Engineer: The target is a GNAT family N-acetyltransferase from Shewanella, possibly a single domain of it. Its site is mostly helices and loops, with a few strand residues.

Target sequence: MLTLIPYQKAYAQDVANLCHLAIQSISEAIYSADEKFAWSFAPRSPYHWHKRLSKSQAWLVVDSAKSISGKPVCCGVINVETRFDSQGYIDSLYVAPNYQKRGIAKQLYQALELWARQQKFAELTVDASKVSKPLFEAQGFKLRHRSYQEKRGVIIMGYYMNKPLS

Starting nanobody, numbered sequentially along the chain: EVQLVESGGGVVQPGGSLRLSCAASGFTWSKYYMYWYRQAAGIERELIASIDTAGQTYYVDSVKGRFTISRDNSENTMYLQMNSLRAEDTGLYYCATLMLLVGVDVWVWGQGTLVTVSS

The predicted pose of the binder on its target:
Amino acid sequence: MLTLIPYQKAYAQDVANLCHLAIQSISEAIYSADEKFAWSFAPRSPYHWHKRLSKSQAWLVVDSAKSISGKPVCCGVINVETRFDSQGYIDSLYVAPNYQKRGIAKQLYQALELWARQQKFAELTVDASKVSKPLFEAQGFKLRHRSYQEKRGVIIMGYYMNKPLS
Amino acid sequence: EVQLVESGGGVVQPGGSLRLSCAASGFTWSKYYMYWYRQAAGIERELIASIDTAGQTYYVDSVKGRFTISRDNSENTMYLQMNSLRAEDTGLYYCATLMLLVGVDVWVWGQGTLVTVSS
């Protein structure tokens, strides 16, 4: 049973593993081995992800029918930055490889959008990957320009997109 | 049964060298990123190096230029060549991989090999 919950510190290691495996599992027809390794060479520390998620608003989807380390399996994560100078920027959206194509990314995004509207955010923005771009298009985001991020000598192309919230 | 077994640890003087090995069995070795972690007394395990399926490498700053990770897919073995060893390199060295088994992501660790750098 898939359940939406707010991020909790106890899931920091699970998120670190999930994000790394999600990137590693991307088809090399979409991102090359060099691009994937530059994006994620190993799971980041749980301290890294805890800082990143706790300084933002974050949600998880968990599978309560399965357990690892005495708690439900973490299936996906999304967060949005809340600081004045970056408010509404969707920083991360990842779904575990074996849970993809079950509507989890949509569920995560819709929880974020509902919350952002309640907080009176003026817009949502994202640097979408080639993998996530179709999701954000389906949610009403518009492409503004390509974005480029250099990591260890490799340029990773993405798509800067926005969605005004009335 | 999935196993990782480290070897090659020992006692060495500062400035010396060691070569660690990690032998893998029970899985398709060539399809996984591999990692070296180390644990000094009283400290959590830390990533020191990783290597992808194509042989691309990453190193933390404290070992960059001194350590070299490599893999030999024909022998199902990963190596860590450690040069210019320092006292702070003392610790238990683990090889590891992160696997997605049926429905669950799982770390696989070796039992570790001890490296002692002492003058």
């Amino acid at each position: 049973m898939l359940t939406l919950i707010p991020y909790q510190k106890a899931y920091a290691q699970d998120v670190a593993n999930l994000c790394h495996l999600a990137i590693q599992s991307i088809s090399e027809a979409i991102y090359s081995a060099d691009e994937k390794f530059a994006w994620s060479f190993a799971p980041r520390s749980p301290y890294h992800w805890h800082k990143r998620l706790s300084k933002s608003q974050a949600w998880l989807v968990v599978d309560s029918a399965k357990s690892i380390s005495g708690k439900p399996v973490c299936c996906g994560v999304i967060n949005v930055e809340t600081r004045f100078d970056s408010q509404g920027y969707i920083d991360s959206l990842y779904v575990a490889p074996n849970y993809q194509k079950r509507g989890i990314a949509k569920q995560l995004y819709q929880a974020l959008e509902l919350w952002a509207r309640q907080q009176k955010f003026a817009e949502l923005t994202v640097d979408a990957s080639k993998v996530s771009k179709p999701l954000f298009e389906a949610q009403g985001f518009k492409l503004r320009h390509r974005s480029y991020q250099e990591k260890r000598g490799v340029i990773i192309m993405g798509y800067y997109m926005n969605k005004p919230l009335s | 049964e999935v196993q990782l077994v480290e070897s090659g640890g020992g006692v060495v003087q500062p400035g010396g060298s060691l070569r660690l090995s990690c032998a893998a069995s029970g899985f398709t070795w060539s399809k996984y990123y591999m990692y070296w972690y180390r644990q000094a007394a009283g400290i959590e395990r830390e990533l020191i190096a990783s290597i992808d399926t194509a042989g691309q490498t990453y190193y933390v700053d404290s070992v960059k230029g001194r350590f070299t990770i490599s893999r030999d897919n024909s022998e199902n073995t990963m190596y860590l060549q450690m040069n210019s060893l320092r006292a702070e390199d003392t610790g238990l060295y683990y090889c590891a991989t992160l696997m997605l088994l049926v429905g669950v992501d799982v770390w696989v660790w070796g039992q570790g090999t001890l490296v002692t750098v002492s003058s």

Analyst: The structures and binding effects are model predictions, so experiments might disagree. Each candidate is compared with the parent sequence, meaning the best design so far.

Engineer: The first candidate combines L100I and V102E in CDR3. Leu100 rests against the target's Asn98, while Val102 has no consistent partner. What happens?

Analyst: The pair is predicted to be strongly beneficial and enters the parent sequence. Ile100 meets the target's Leu21 and Pro97, and Glu102 grazes its Lys66. Better nonpolar packing may explain the gain, but neither swap can be credited alone.

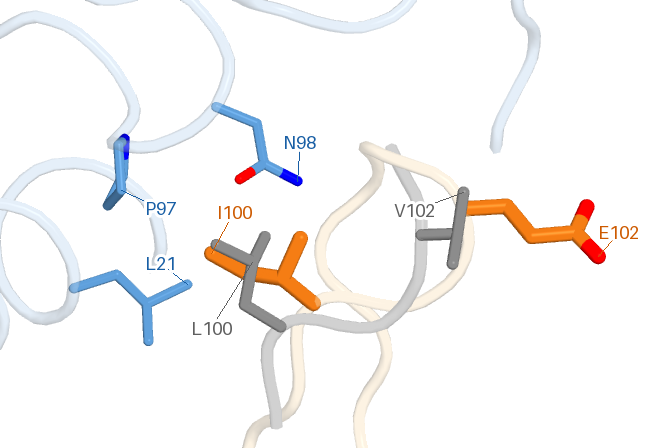
L100I and V102E with target Leu21, Pro97 and Asn98, showing old side chains in gray, new ones in orange and target residues in blue. Dashes in these pictures mark polar contacts in a single prediction; the text counts only contacts that most of the models share.

Engineer: What about W107H? In CDR3, Trp107 lies against the target's Asn17 and Pro43, hydrogen-bonding to the former.

Analyst: That is predicted to be strongly deleterious. His107 only brushes target Gln13, Asn17 and Pro43, so its smaller ring probably cannot span this patch.

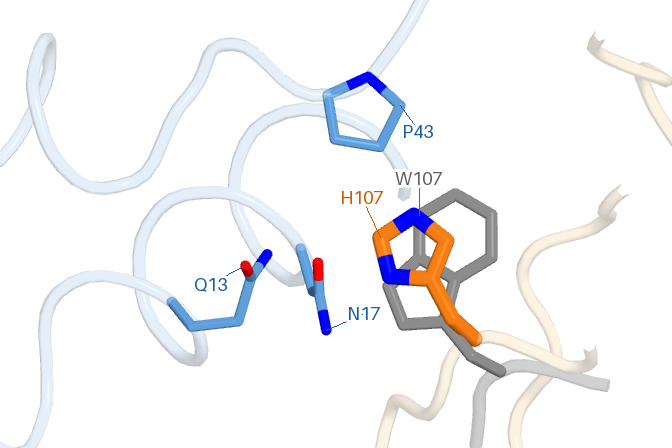
W107H with target Gln13, Asn17 and Pro43.

Engineer: And Y33H in CDR1, where Tyr33 sits against the target's His20, Gln24 and Phe37?

Analyst: It is predicted to be highly deleterious. No reliable binding pose emerges, so I can only infer that these helical residues need the larger tyrosine ring.

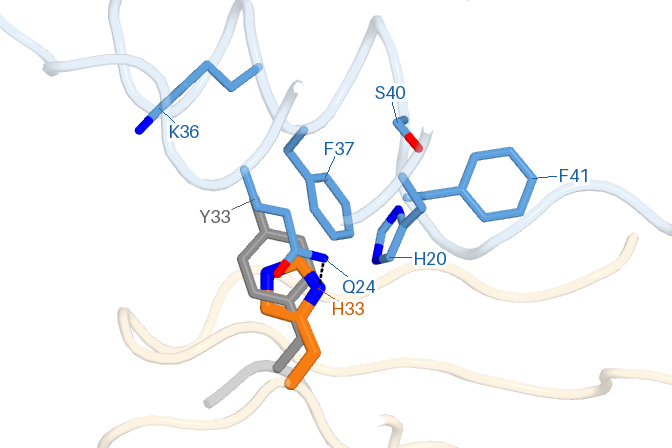
Y33H with target residues including His20, Gln24 and Phe37.

Engineer: In CDR2, Tyr58 contacts the target's Phe37, Phe41 and Arg152. How does Y58W fare?

Analyst: The swap is predicted to be neutral and is not kept. Trp58 retains both phenylalanine contacts without Arg152, suggesting that aromatic packing matters most here.

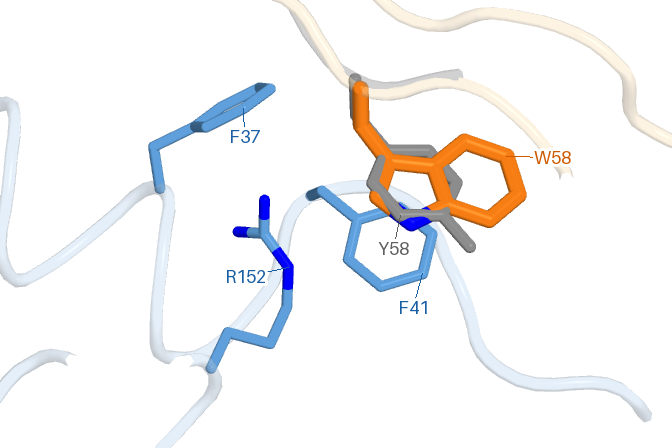
Y58W with target Phe37, Phe41 and Arg152.

Engineer: What does Y33S do, replacing the ring that meets target His20, Gln24 and Phe37?

Analyst: Serine is predicted to be strongly deleterious. The binder cannot be placed with confidence, and a hydroxyl alone apparently cannot stand in for tyrosine.

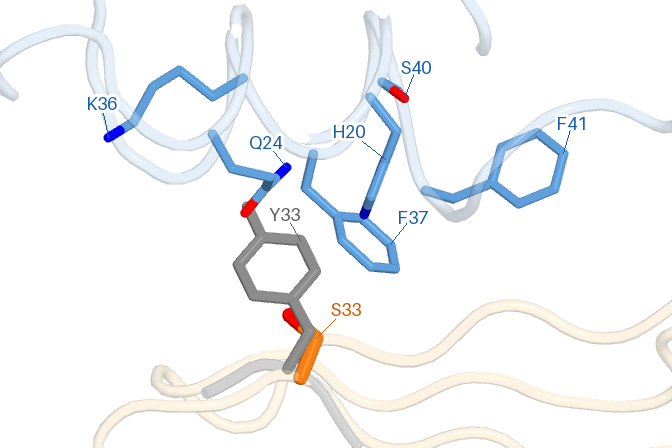
Y33S with target residues including His20, Gln24 and Phe37.

Engineer: Y58F removes the hydroxyl from the tyrosine beside target Phe37, Phe41 and Arg152. Does it matter?

Analyst: The change is predicted to be neutral, and Tyr58 stays. Phe58 also keeps the phenylalanines and loses Arg152, so the hydroxyl looks dispensable.

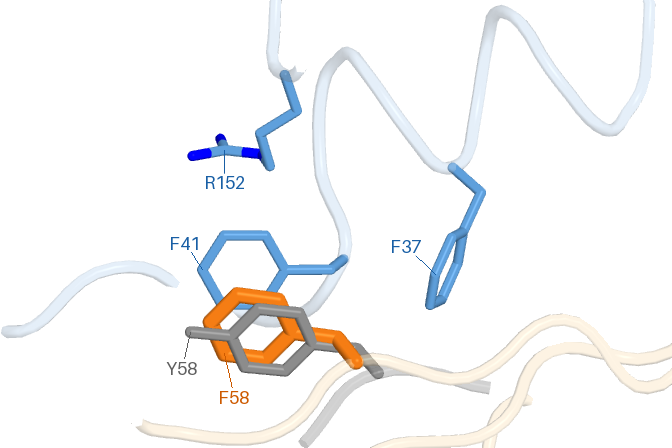
Y58F with target Phe37, Phe41 and Arg152.

Engineer: Ser50 in CDR2 hydrogen-bonds to the backbone of target Phe41. What about S50V?

Analyst: This candidate is predicted to be highly deleterious. Val50 contacts target Phe37 and Phe41 but cannot form that bond. Binder Tyr33 gains contact with target Phe41, while binder Tyr35 and Leu47 lose target Pro43 and Ala42, respectively. The serine probably holds this target loop in register.

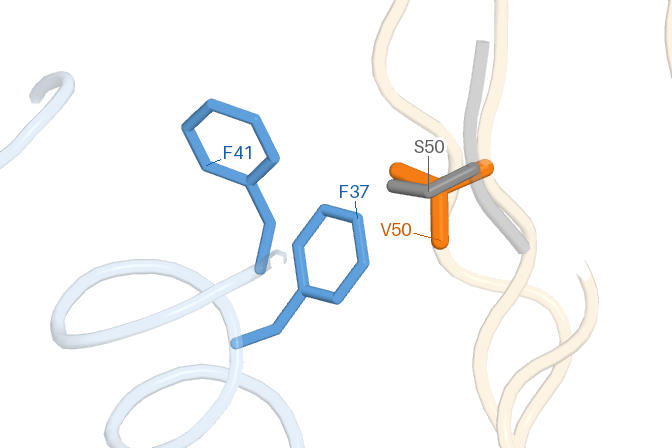
S50V with target Phe37 and Phe41.

Engineer: And G103V? Gly103 in CDR3 only skims the target's Lys66, Asn98 and Tyr99.

Analyst: It is predicted to be deleterious. Val103 makes fuller contact with Lys66 and Tyr99, so the contacts do not explain the loss. Perhaps CDR3 needs glycine's backbone freedom.

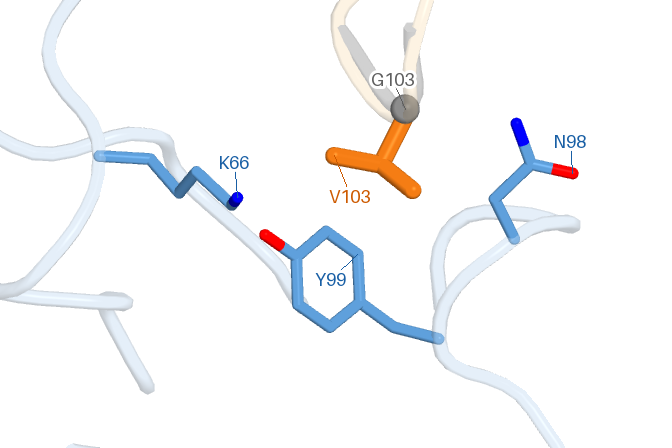
G103V with target Lys66, Asn98 and Tyr99.

Engineer: Suppose Y33R comes with W107Y. Tyr33 meets target His20, Gln24 and Phe37, and Trp107 meets target Asn17 and Pro43.

Analyst: Together they are predicted to be strongly deleterious. There is no dependable pose to interpret. Both aromatic contacts may be disrupted, but the effects cannot be separated.

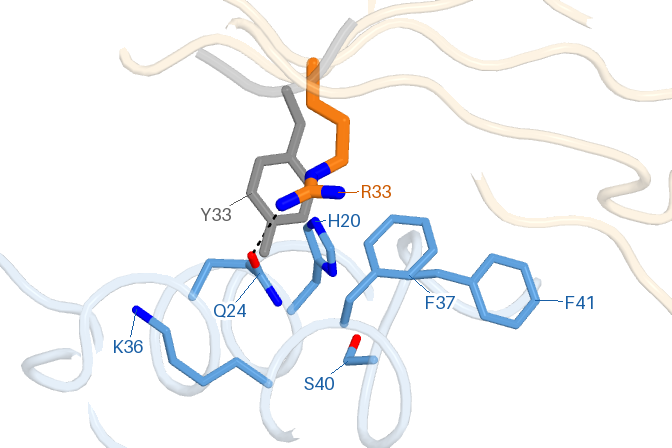
Y33R with target residues including His20, Gln24 and Phe37.

Engineer: Asp105 in CDR3 lies against the target's Leu21. What comes of D105I?

Analyst: It is predicted to be strongly beneficial and joins the parent sequence. Ile105 reaches target Leu18 as well as Leu21. These helical leucines likely suit a hydrocarbon side chain better than a carboxylate, which is costly to remove from water.

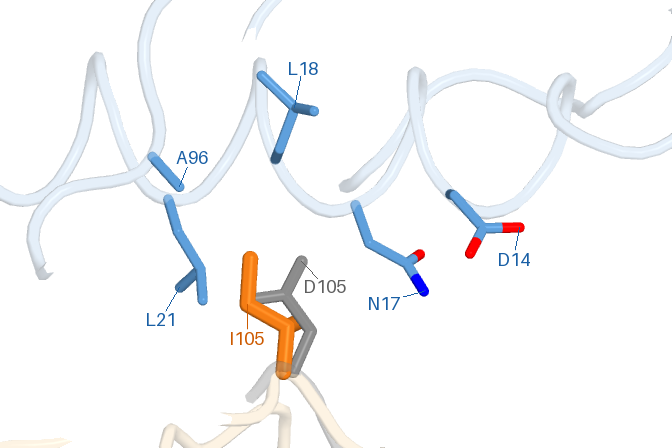
D105I with target residues including Leu18 and Leu21.

Engineer: On that background, what about Y33V, at the tyrosine facing target His20, Gln24 and Phe37?

Analyst: Valine is predicted to be highly deleterious. It keeps only the Gln24 contact. Alongside histidine and serine, it suggests that bridging this surface takes a large ring.

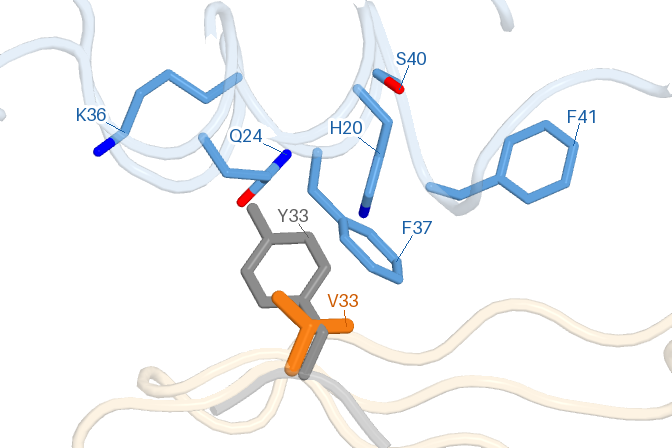
Y33V with target residues including His20, Gln24 and Phe37.

Engineer: I105V shortens the side chain touching target Leu18 and Leu21. With what effect?

Analyst: The swap is predicted to be deleterious. Val105 contacts target Asn17 and Leu21 but loses Leu18, so isoleucine's extra carbon probably supplies useful reach.

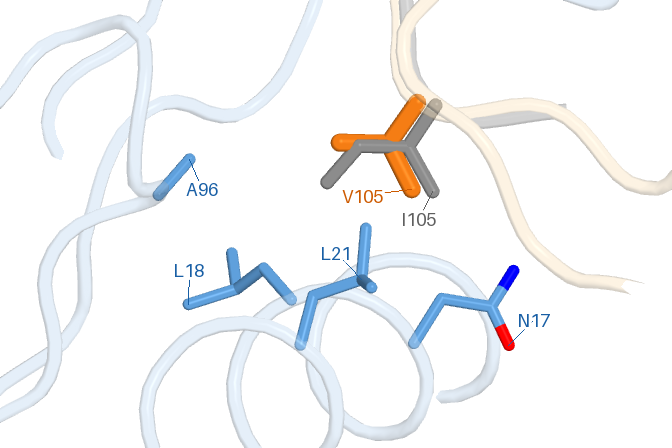
I105V with target Asn17, Leu18, Leu21 and Ala96.

Engineer: And I105E, replacing the isoleucine on those same target leucines?

Analyst: That too is predicted to be deleterious. Glu105 touches both and hydrogen-bonds to the Leu18 backbone, while binder Ile100 loses target Leu21. The new bond seemingly cannot pay for a charge on a nonpolar patch.

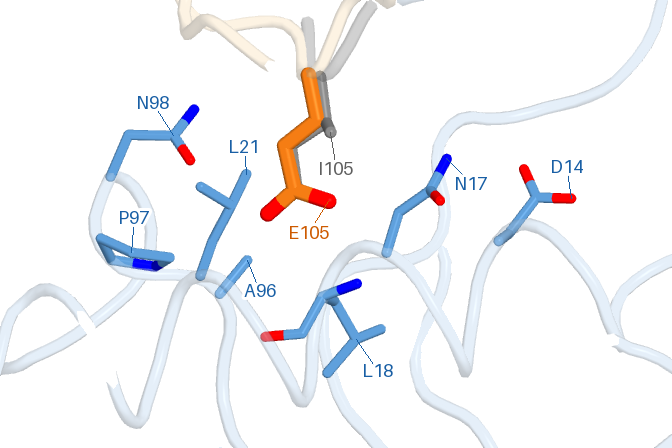
I105E with target residues including Leu18, Leu21 and Pro97.

Engineer: How about T57V with Y58F in CDR2? Thr57 grazes target Phe37 and Arg152, and Tyr58 now rests on target Phe37 and Phe41.

Analyst: The combination is predicted to be neutral and is not carried forward. Val57 just brushes Phe37, and Phe58 keeps both aromatic partners, which probably leaves the interface much as it is.

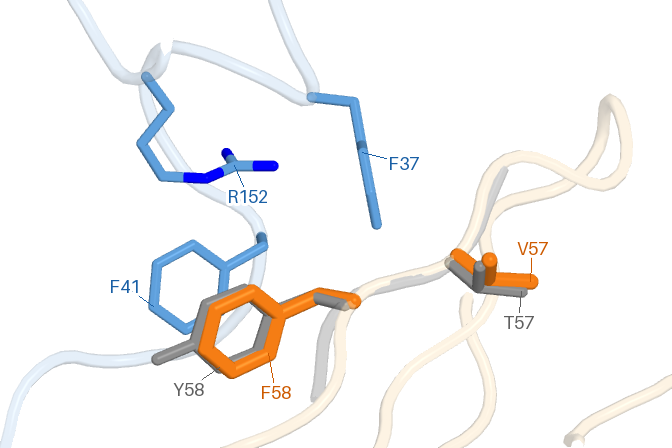
T57V and Y58F with target Phe37, Phe41 and Arg152.

Engineer: Tyr35 in CDR1 hydrogen-bonds to the target's His20 and contacts its Ala42 and Pro43. What does Y35F do?

Analyst: It is predicted to be neutral, so Tyr35 remains. Phe35 gives up the bond but keeps Ala42 and Pro43, implying that the ring contributes more than the hydroxyl.

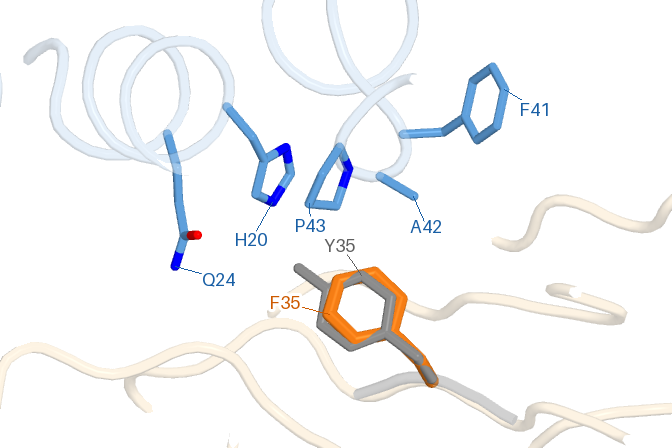
Y35F with target residues including His20, Ala42 and Pro43.

Engineer: And I51V in CDR2, where Ile51 has only marginal contact with target Phe37?

Analyst: This swap is predicted to be neutral as well and is left out. Val51 is equally peripheral, which likely explains the indifference.

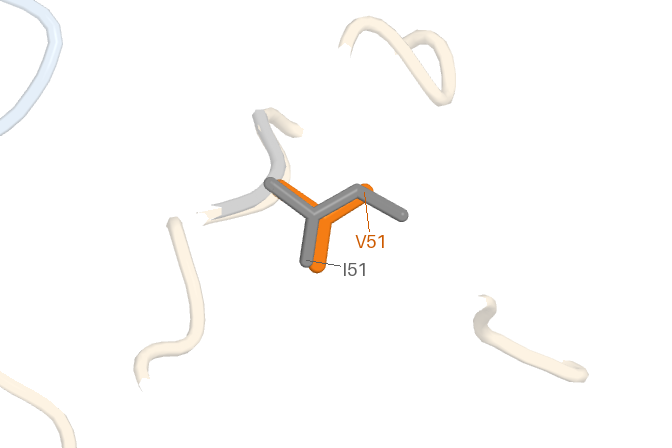
I51V, with no target residue near enough to be drawn.

Engineer: Consider I100F with W107F. Ile100 contacts target Leu21, Pro97 and Asn98, while Trp107 hydrogen-bonds to target Asn17 and leans on Pro43.

Analyst: The pair is predicted to be deleterious. Phe100 keeps the same partners, and Phe107 touches Asn17 and Pro43 without the hydrogen bond. Losing that bond is a plausible cause, though added bulk at position 100 could also contribute.

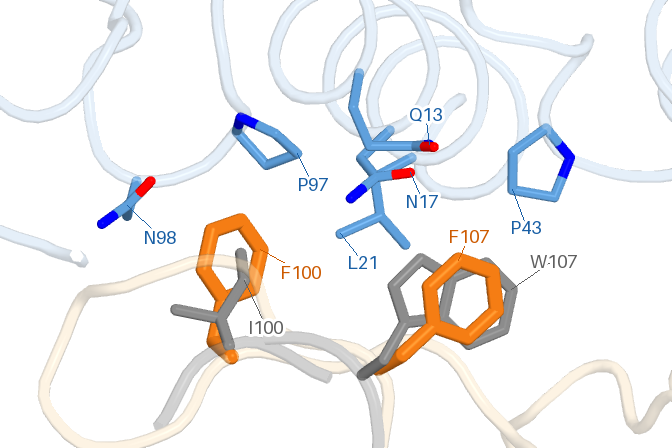
I100F and W107F with target residues including Asn17, Leu21, Pro43 and Pro97.

Engineer: Asp52 in CDR2 sits against the target's Phe37. How does D52G fare?

Analyst: Glycine is predicted to be beneficial and is kept. Gly52 hardly reaches Phe37, and binder Gln56 trades a hydrogen bond to the backbone of target Ala33 for packing against that residue. Binder Tyr35 and Leu47 lose target Pro43 and Ala42, respectively. These contacts do not clearly explain the gain, though removing a charge beside an aromatic ring may help.

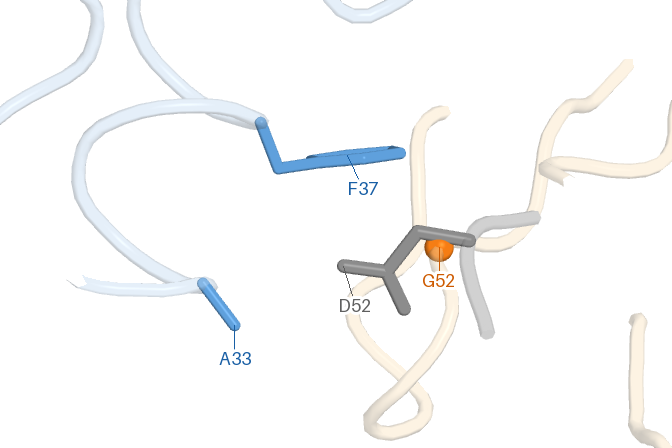
D52G with target Ala33 and Phe37.

Engineer: Which design comes out best overall?

Analyst: The one carrying D52G, L100I, V102E and D105I. Together these swaps are predicted to be strongly beneficial relative to the start, and the interface is modelled with confidence.

Final sequence: EVQLVESGGGVVQPGGSLRLSCAASGFTWSKYYMYWYRQAAGIERELIASIGTAGQTYYVDSVKGRFTISRDNSENTMYLQMNSLRAEDTGLYYCATLMILEGVIVWVWGQGTLVTVSS

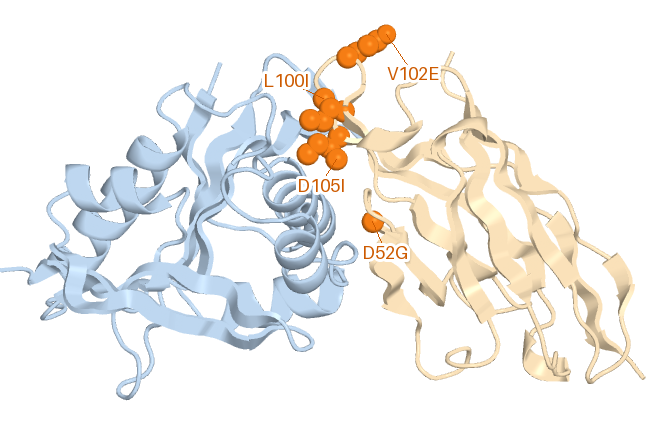
The whole final complex, with the target in pale blue, the binder in pale orange and side chains that differ from the start as orange spheres.

Engineer: So what does this target want from a binder?

Analyst: The predictions favor large aromatic side chains at two binder positions: Tyr33 across target His20, Gln24 and Phe37, and Trp107 on target Pro43 with a hydrogen bond to Asn17. They favor nonpolar cover around target Leu18, Leu21 and Pro97, supplied by binder Ile105 and probably Ile100, whose effect is not separated from that of Glu102.

Elsewhere on the binder, they prefer Ser50 for its bond to the target backbone, and glycine at 52 and 103. Positions 35 and 58 tolerate the other aromatic rings tried. The things to avoid are smaller side chains at 33 or 107, valine at 50 or 103, and a shorter or negatively charged residue at 105.